# Changing a nanobody's loops against a CENP-V/GFA domain-containing protein

The target was a CENP-V/GFA domain-containing protein from Pseudomonadota.

Target sequence: MSDIYQGSCLCTAVRYELQTAPKAVSHCHCSQCRKGHGALFATYGSVPRGALRILEGADYLTEYPSSESVLRAFCARCGSSLFWSRSQGEFADWISVALATLDTPFTPQKHKHIHLDSAVHGYPHT

Starting nanobody, numbered sequentially along the chain: QVQLVESGGGLVQAGGSLRLSCAASGSISSIARMGWYRQAPGKQRELVAAINSFEGATYADSVKGRFTLSRDNAKNTVYLQMNSLKPEDTAVYYCNVLDGREYWGQGTQVTVSS

Co-folded model of the target and the binder:
């Protein structure tokens, strides 16, 4: 069995498990990520869809169609943003997880900032 | 535009079973939720069951344990398995799909005789 990563929303009604380590870790500064999280950027890592299991609270997950073929999932009880996915195209077999919601420690070996042209100015980032 | 095709309704005796299906077609973007509402004569339309893309389902209290909702994302189709049917389940059942906005089917009659 590969490494198992567990995560949850703020109110813990939604609990999930990743059967593999997240990949393609990025810090996204696009306006949708900033507004969706109320943050300067959002950090995501991706796993194959079959590697994500919802352990509890699947019925609390609400999905917002933020653009064509894109769904953003959050907890209806507490508002925590958890997942990002596409229903079509190249990445349809993957799902991105908001890494700040992991409860299991995870340190990516590689990560990068994306969409810096949309970043909030005047805040340092490395 | 999204178009919904419902099937599976009909007449059944109390205690029996029916399976409803609803297939979404047309200009589909990202279906966040699919489900069923029902309306009996003289009553308001009420939620029966809805399911999200994580297979998280919500059921009306009156149907819990008797009805099961499932979703086939590849076919954009939702199924409602209705067991242990009662005369009070008699209604027109409407498919409901959220894909950016709400879409409604034309309705299919379910009649449960005593």

All structures and outcomes here came from computational prediction, and none was measured in the laboratory.

## CDR1 and the CDR2 contacts with target residues 58 to 63

The first variant combined Ser30Tyr in CDR1 with Asn52Gln in CDR2, and it ranked far lower than the starting design. Binder Ser30 had made no consistent contact, whereas Asn52 had hydrogen-bonded to the backbone of target Ala58 and Leu61. The variant could not be placed reliably on the target, so its new contacts were unknown. Glutamine keeps the amide of asparagine but carries it one carbon farther out, which may have spoiled those bonds. The bulky tyrosine could also have contributed.

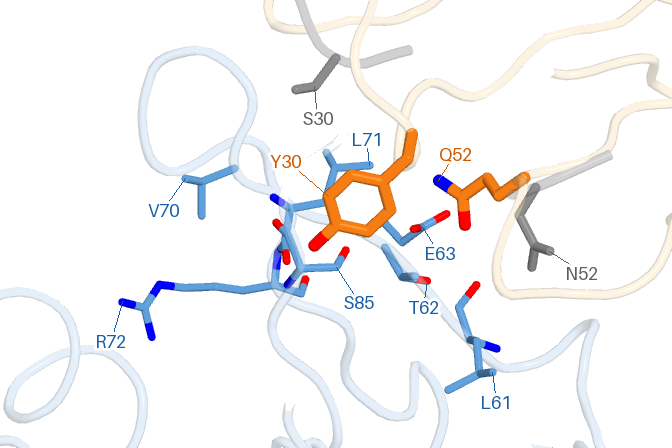
Ser30Tyr and Asn52Gln are laid onto the earlier design's pose near target Leu61, Glu63 and Leu71, with old side chains in gray, new ones in orange and target residues in blue. These views use one predicted model apiece and draw its polar contacts as dashes; some don't hold up in repeat predictions, and the text doesn't count them.

Ser29Gly and Ser30Asp, both in CDR1, together ranked lower than the start. Binder Ser29 had only grazed target Ser87 and Gln88, and Ser30 had no stable partner, yet the variant had no dependable position on the target. The old contacts did not explain this. A new negative charge or a looser backbone might have been responsible, but the pair did not separate the two.

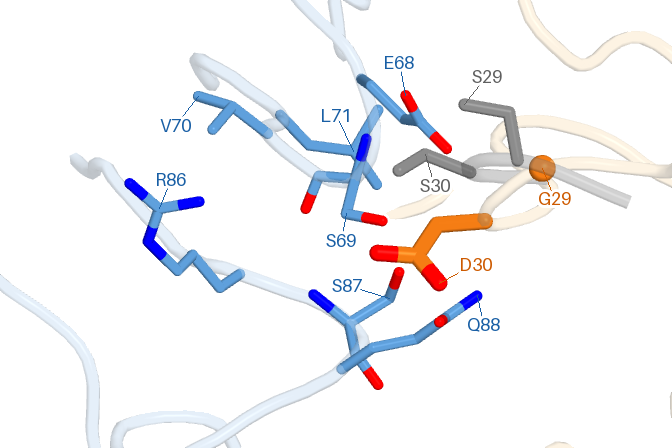
Ser29Gly and Ser30Asp are overlaid on the earlier pose beside target Glu68, Ser69, Ser87 and Gln88.

With Asn52Ala alone, the modelled interface deteriorated sharply. The methyl group of alanine cannot replace the hydrogen bonds that asparagine had made to the backbone of target Ala58 and Leu61, and no convincing complex emerged. Backbone groups have little freedom to move toward a partner, so bonds to them can fix a loop precisely. This single change suggested that Asn52 did that job for CDR2.

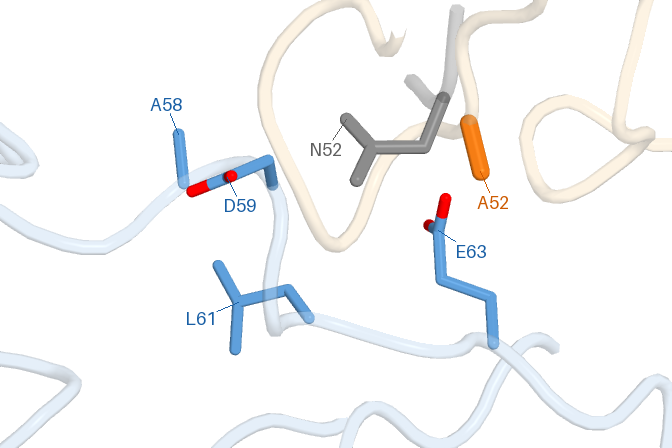
Asn52Ala is superimposed on the earlier pose next to target Ala58, Asp59 and Leu61.

Gly56Tyr, farther along CDR2, ranked far below the start. The glycine had lightly brushed target Ala58 and Asp59, and with tyrosine there the nanobody's placement became uncertain. A residue with little contact can look like a free site for a larger side chain. Glycine, however, may be present because there is no room for one, or because the loop needs a bend that other residues adopt poorly.

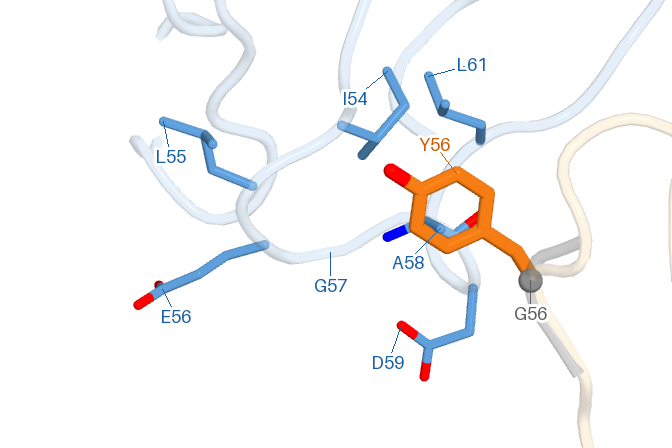
Gly56Tyr is laid onto the earlier pose near target Gly57, Ala58 and Asp59.

Ser30Val left the ranking essentially unchanged. Where the binder's serine had lacked a regular contact, valine rested against target Leu71 and Ser87. A small hydrophobic side chain is a reasonable neighbour for leucine, but the added packing brought no clear advantage. The change was not kept, and the starting design remained the running best.

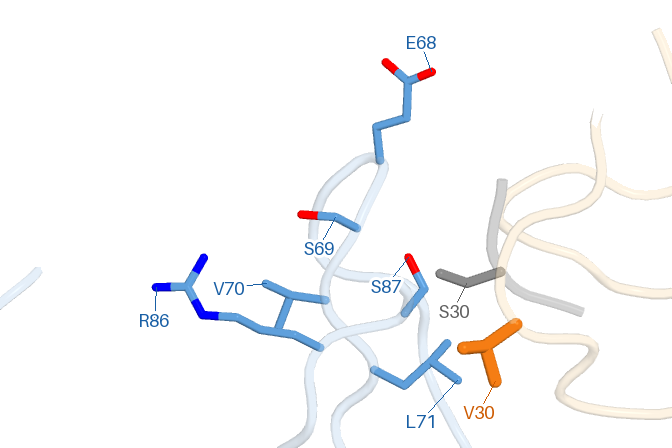
Ser30Val is shown with target Ser69, Leu71 and Ser87.

Pairing Ser30Gly with Gly56Thr made the modelled interface deteriorate greatly. Of the two original residues, only Gly56 had a regular contact, its slight one with target Ala58 and Asp59, and the variant gave no trustworthy arrangement to inspect. Threonine branches close to the backbone and could have crowded position 56, in keeping with the tyrosine result. Added flexibility at position 30 remained another possible cause.

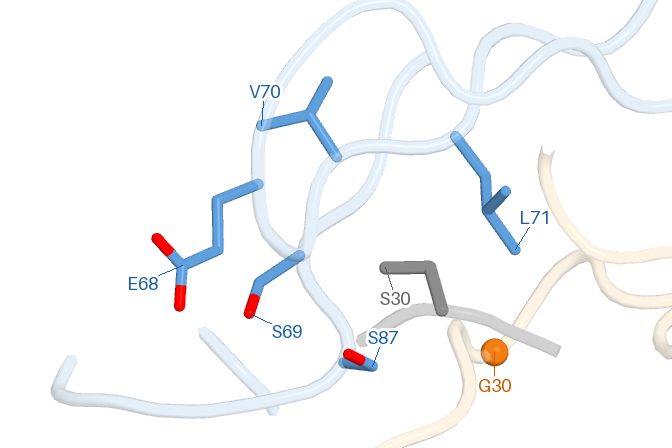
Ser30Gly is overlaid on the earlier pose near target Ser69, Leu71 and Ser87.

The CDR2 change Ser53Gly ranked lower than the running best. Binder Ser53 had hydrogen-bonded to target Glu63 through both its backbone and its side chain, and the glycine variant could not be positioned with confidence. A hydroxyl is a good donor for a glutamate carboxylate. Its removal probably mattered, and glycine may also have loosened the loop.

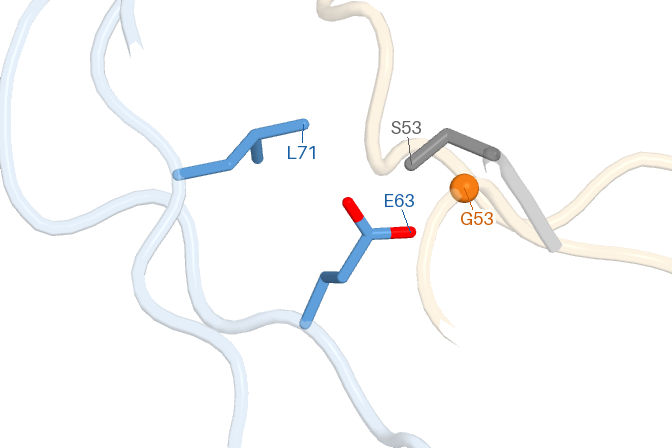
Ser53Gly is superimposed on the earlier pose with target Glu63 and Leu71.

## The target loops facing CDR1 and CDR3, and the patch under CDR2

Ser29Gly in CDR1 came next with Gly100Asn in CDR3, and the modelled interface improved. Binder position 29 stayed at the fringe, exchanging faint contacts with target Ser87 and Gln88 for faint ones with Glu68 and Ser87. At position 100, glycine had hardly reached target Pro65, whereas asparagine lay against it.

The extra surface against the proline ring may have helped, as may a more adaptable CDR1, but neither change was tested alone. Both were carried forward in the new running best.

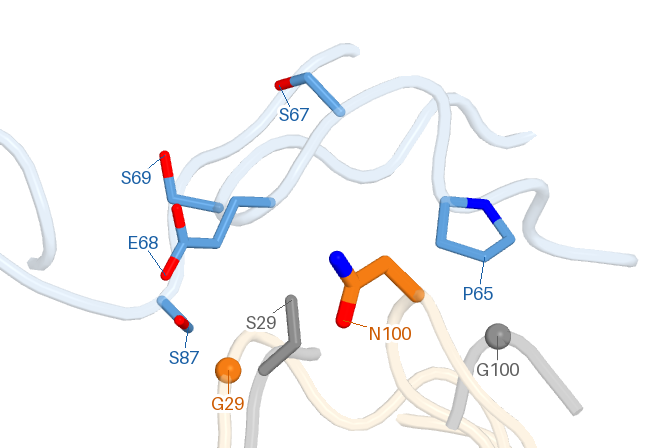
Ser29Gly and Gly100Asn appear with target Pro65, Glu68 and Ser87.

On that background, Ser30Asp with Phe54Trp ranked far lower. In the running best, binder Ser30 had become well connected: it hydrogen-bonded to the backbone of target Ser69 and Ser87 and to the Ser87 side chain, and it lay against Ser69 and Leu71. Binder Phe54, in CDR2, sat in a largely hydrophobic patch formed by target Ile54, Leu61, Glu63, Ala73, Phe83 and Ile95.

No reliable complex was predicted for the variant. Tryptophan may have been too large for a site that suited phenylalanine, and a charged aspartate cannot donate a hydrogen bond as a serine hydroxyl does. Either change, or both, could have caused the drop.

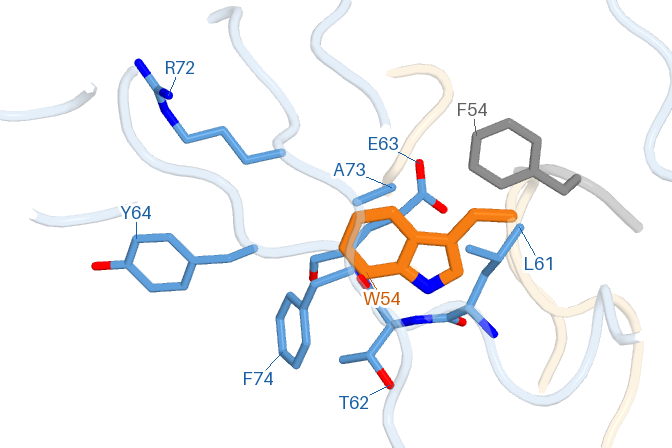
Phe54Trp is laid onto the earlier pose among target Leu61, Glu63 and Ala73.

Asn52Ala was tried again, now in the updated running best, and again it ranked far lower. Removing the amide that bonded to the backbone of target Ala58 and Leu61 left the nanobody without a well-defined placement. The changes in CDR1 and CDR3 evidently could not compensate.

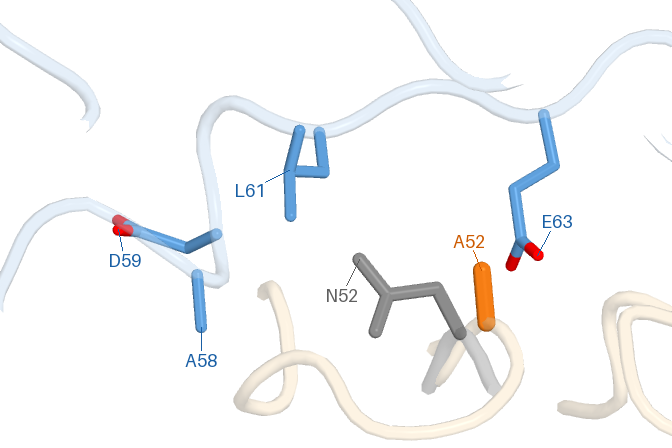
Asn52Ala is overlaid on the earlier pose beside target Ala58, Leu61 and Glu63.

Ala32Gly, in CDR1, ranked higher than the running best. Alanine had pressed against target Glu63, while glycine only skimmed Glu63 and Leu71, so the gains lay elsewhere. The backbone of binder Gly29 formed a hydrogen bond to target Ser87, the backbone of binder Arg33 formed one to target Glu63, and binder Leu98 settled against target Pro65. In exchange, binder Ser30 lost its bonds to the target's Ser69 backbone and Ser87 side chain, and binder Phe54 lost its packing with target Glu63.

Removing a methyl group may have let the loops sit differently around the glutamate, so that a smaller residue served the whole interface better. Gly32 was carried forward.

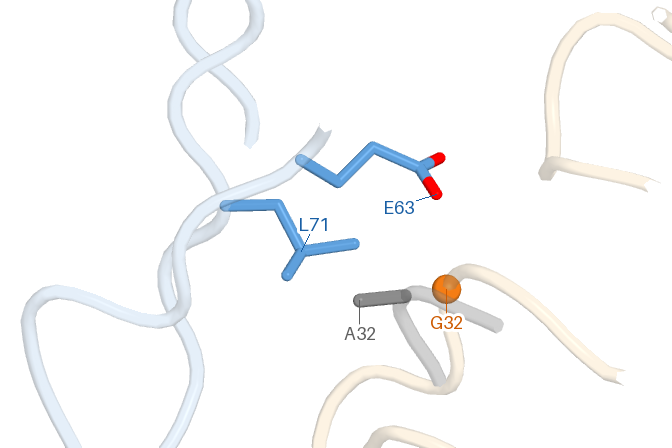
Ala32Gly is shown beside target Glu63 and Leu71.

The modelled interface deteriorated steeply with Gly56Phe. Binder Gly56 still made only glancing contact with target Ala58 and Asp59, and the phenylalanine variant had no credible position on the target. Since phenylalanine lacks the hydroxyl of tyrosine and also ranked far lower, bulk or the loss of glycine's backbone freedom seemed a likelier cause than polarity.

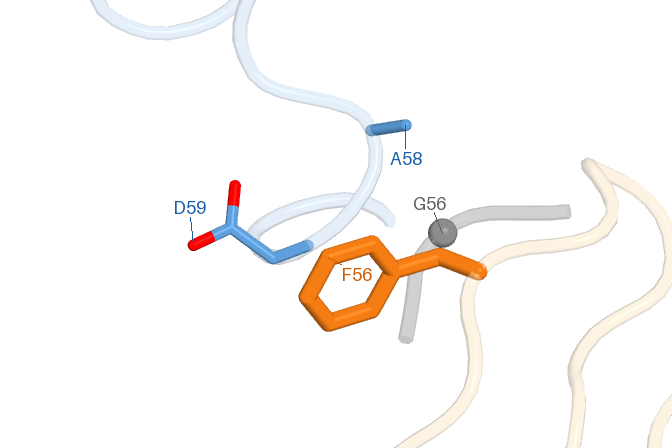
Gly56Phe appears next to target Ala58 and Asp59.

## The CDR3 edge and the CDR2 core

Asn100Phe, in CDR3, ranked lower than the running best. By this stage binder Asn100 was only in light contact with target Pro65 and Glu68, whereas phenylalanine lay along target Ser66, Ser67 and Glu68. Binder Ser30 recovered its bonds to target Ser69 and Ser87, and binder Phe54 again met target Glu63, but the backbone bond from binder Gly29 to target Ser87 disappeared.

More contact did not make a better design here. The ring covered a polar, partly charged stretch of the target, where it may have displaced water without supplying replacement hydrogen bonds. Asn100 was retained.

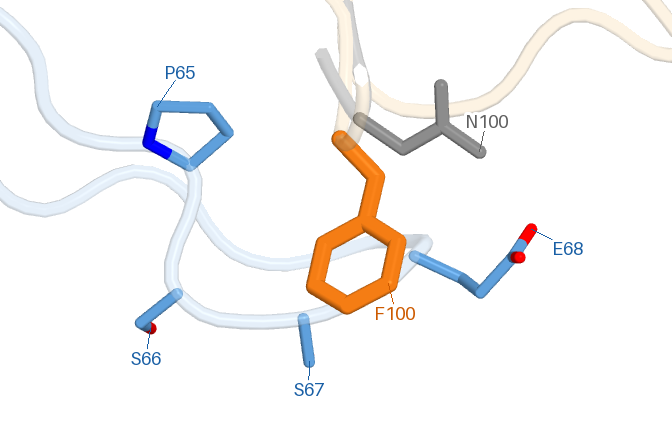
Asn100Phe is shown with target Pro65, Ser66, Ser67 and Glu68.

With Ser53Ala, the modelled interface deteriorated. Alanine preserved the binder's backbone hydrogen bond to target Glu63 but lost the one made by the serine side chain. This helped to interpret Ser53Gly, because alanine removes the hydroxyl without adding glycine's flexibility. Both ranked lower, which pointed to the missing hydroxyl as their shared weakness.

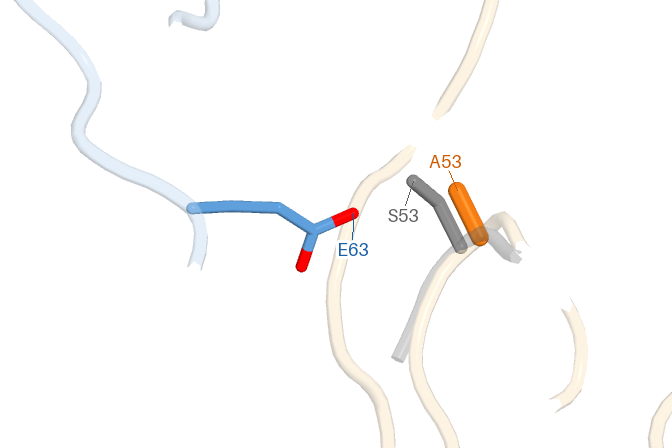
Ser53Ala appears beside target Glu63.

Asp99Tyr, in CDR3, improved the modelled interface. The aspartate had made only a marginal contact with target Pro65. Tyrosine reached a different part of the target, resting against Ser87 and hydrogen-bonding to Gln88. Nearby, binder Ser30 shifted its packing from target Ser69 and Leu71 to Ser87, with which it formed a backbone-to-backbone hydrogen bond, while binder Gly29 lost its own bond to that residue. Binder Phe54 regained contact with target Glu63.

Tyrosine offers both a broad ring and a polar tip, which plausibly suited this polar loop. The variant became the running best.

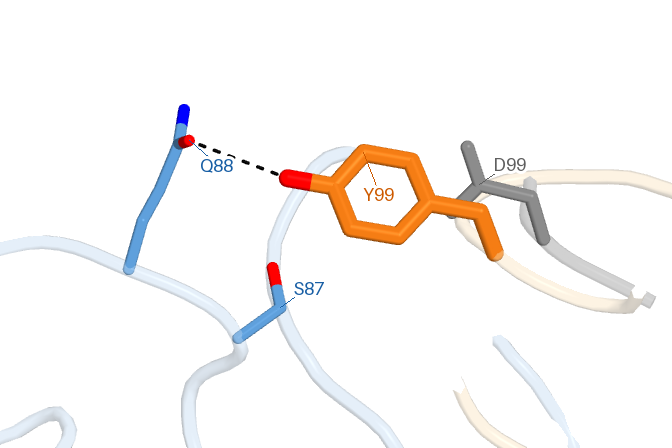
Asp99Tyr is shown with target Ser87 and Gln88.

Asn52Ser ranked far below that design. Binder Asn52 had kept its hydrogen bonds to the backbone of target Ala58 and Leu61, and with serine the prediction settled on no clear complex. Serine can form hydrogen bonds, but its shorter side chain probably could not span the same partners. Polarity alone did not appear to be enough.

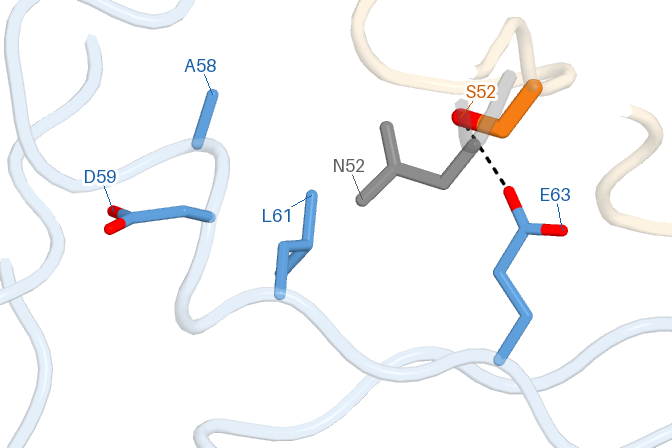
Asn52Ser appears near target Ala58, Asp59 and Leu61.

Gly56Ile brought a large deterioration in the modelled interface. Glycine's slight contact with target Ala58 and Asp59 gave way to an uncertain placement of the whole nanobody. A branched aliphatic residue thus fared as the aromatic ones had, consistent with tight space or a backbone shape that needed glycine. The contacts could not distinguish these explanations.

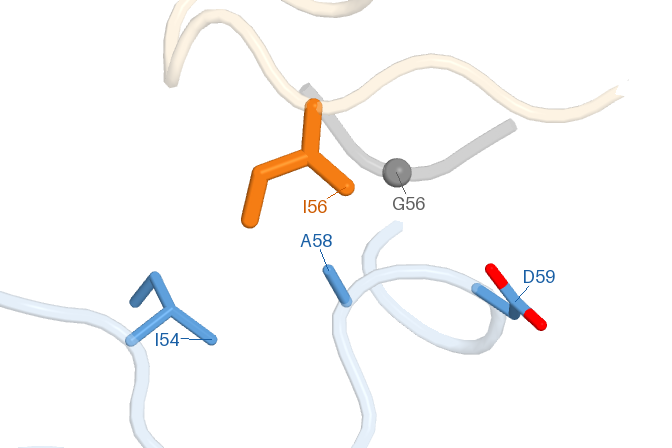
Gly56Ile is shown near target Ile54, Ala58 and Asp59.

## The whole interface

The best design overall carried Ser29Gly, Ala32Gly, Asp99Tyr and Gly100Asn. It ranked far higher than the start, and its interface was predicted with confidence.

Final nanobody: QVQLVESGGGLVQAGGSLRLSCAASGSIGSIGRMGWYRQAPGKQRELVAAINSFEGATYADSVKGRFTLSRDNAKNTVYLQMNSLKPEDTAVYYCNVLYNREYWGQGTQVTVSS

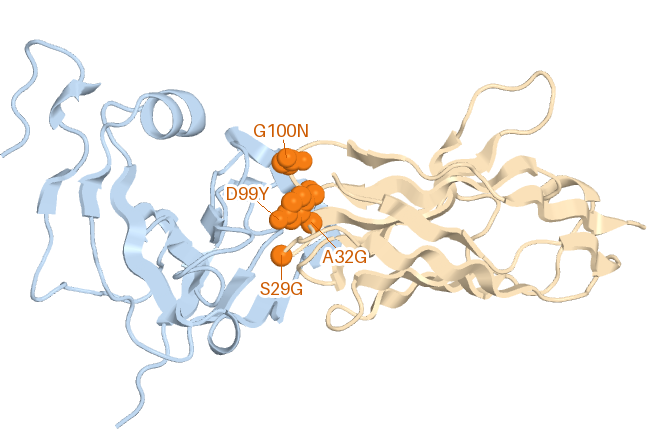
The whole final complex is shown with the target in pale blue, the binder in pale orange and the side chains that differ from the start as orange spheres.

The predictions favored leaving the CDR2 core intact. That meant the amide of binder Asn52 for the backbone of target Ala58 and Leu61, the hydroxyl of binder Ser53 for target Glu63, and glycine at binder position 56. Binder Phe54 supplied the hydrophobic centre, finally contacting target Leu52, Ile54, Leu61, Glu63, Ala73, Phe83 and Ile95, although it was never changed alone.

Around that core, the predictions favored small residues in CDR1. In the final design, the backbones of binder Gly29, Ser30 and Arg33 bonded to target Gln88, Ser87 and Glu63 respectively, with glycine preferred to alanine at position 32. In CDR3, binder Leu98 lay against target Glu63 and Pro65, and side chains able to hydrogen-bond suited the polar edge: Tyr99 at target Ser87 and Gln88, and Asn100 against target Glu68.

The predictions argued against replacing Asn52, removing the Ser53 hydroxyl, adding a side chain at position 56 or putting phenylalanine at position 100. They also suggested caution with aspartate at binder position 30 and tryptophan at 54, both of which appeared only in paired changes that ranked lower.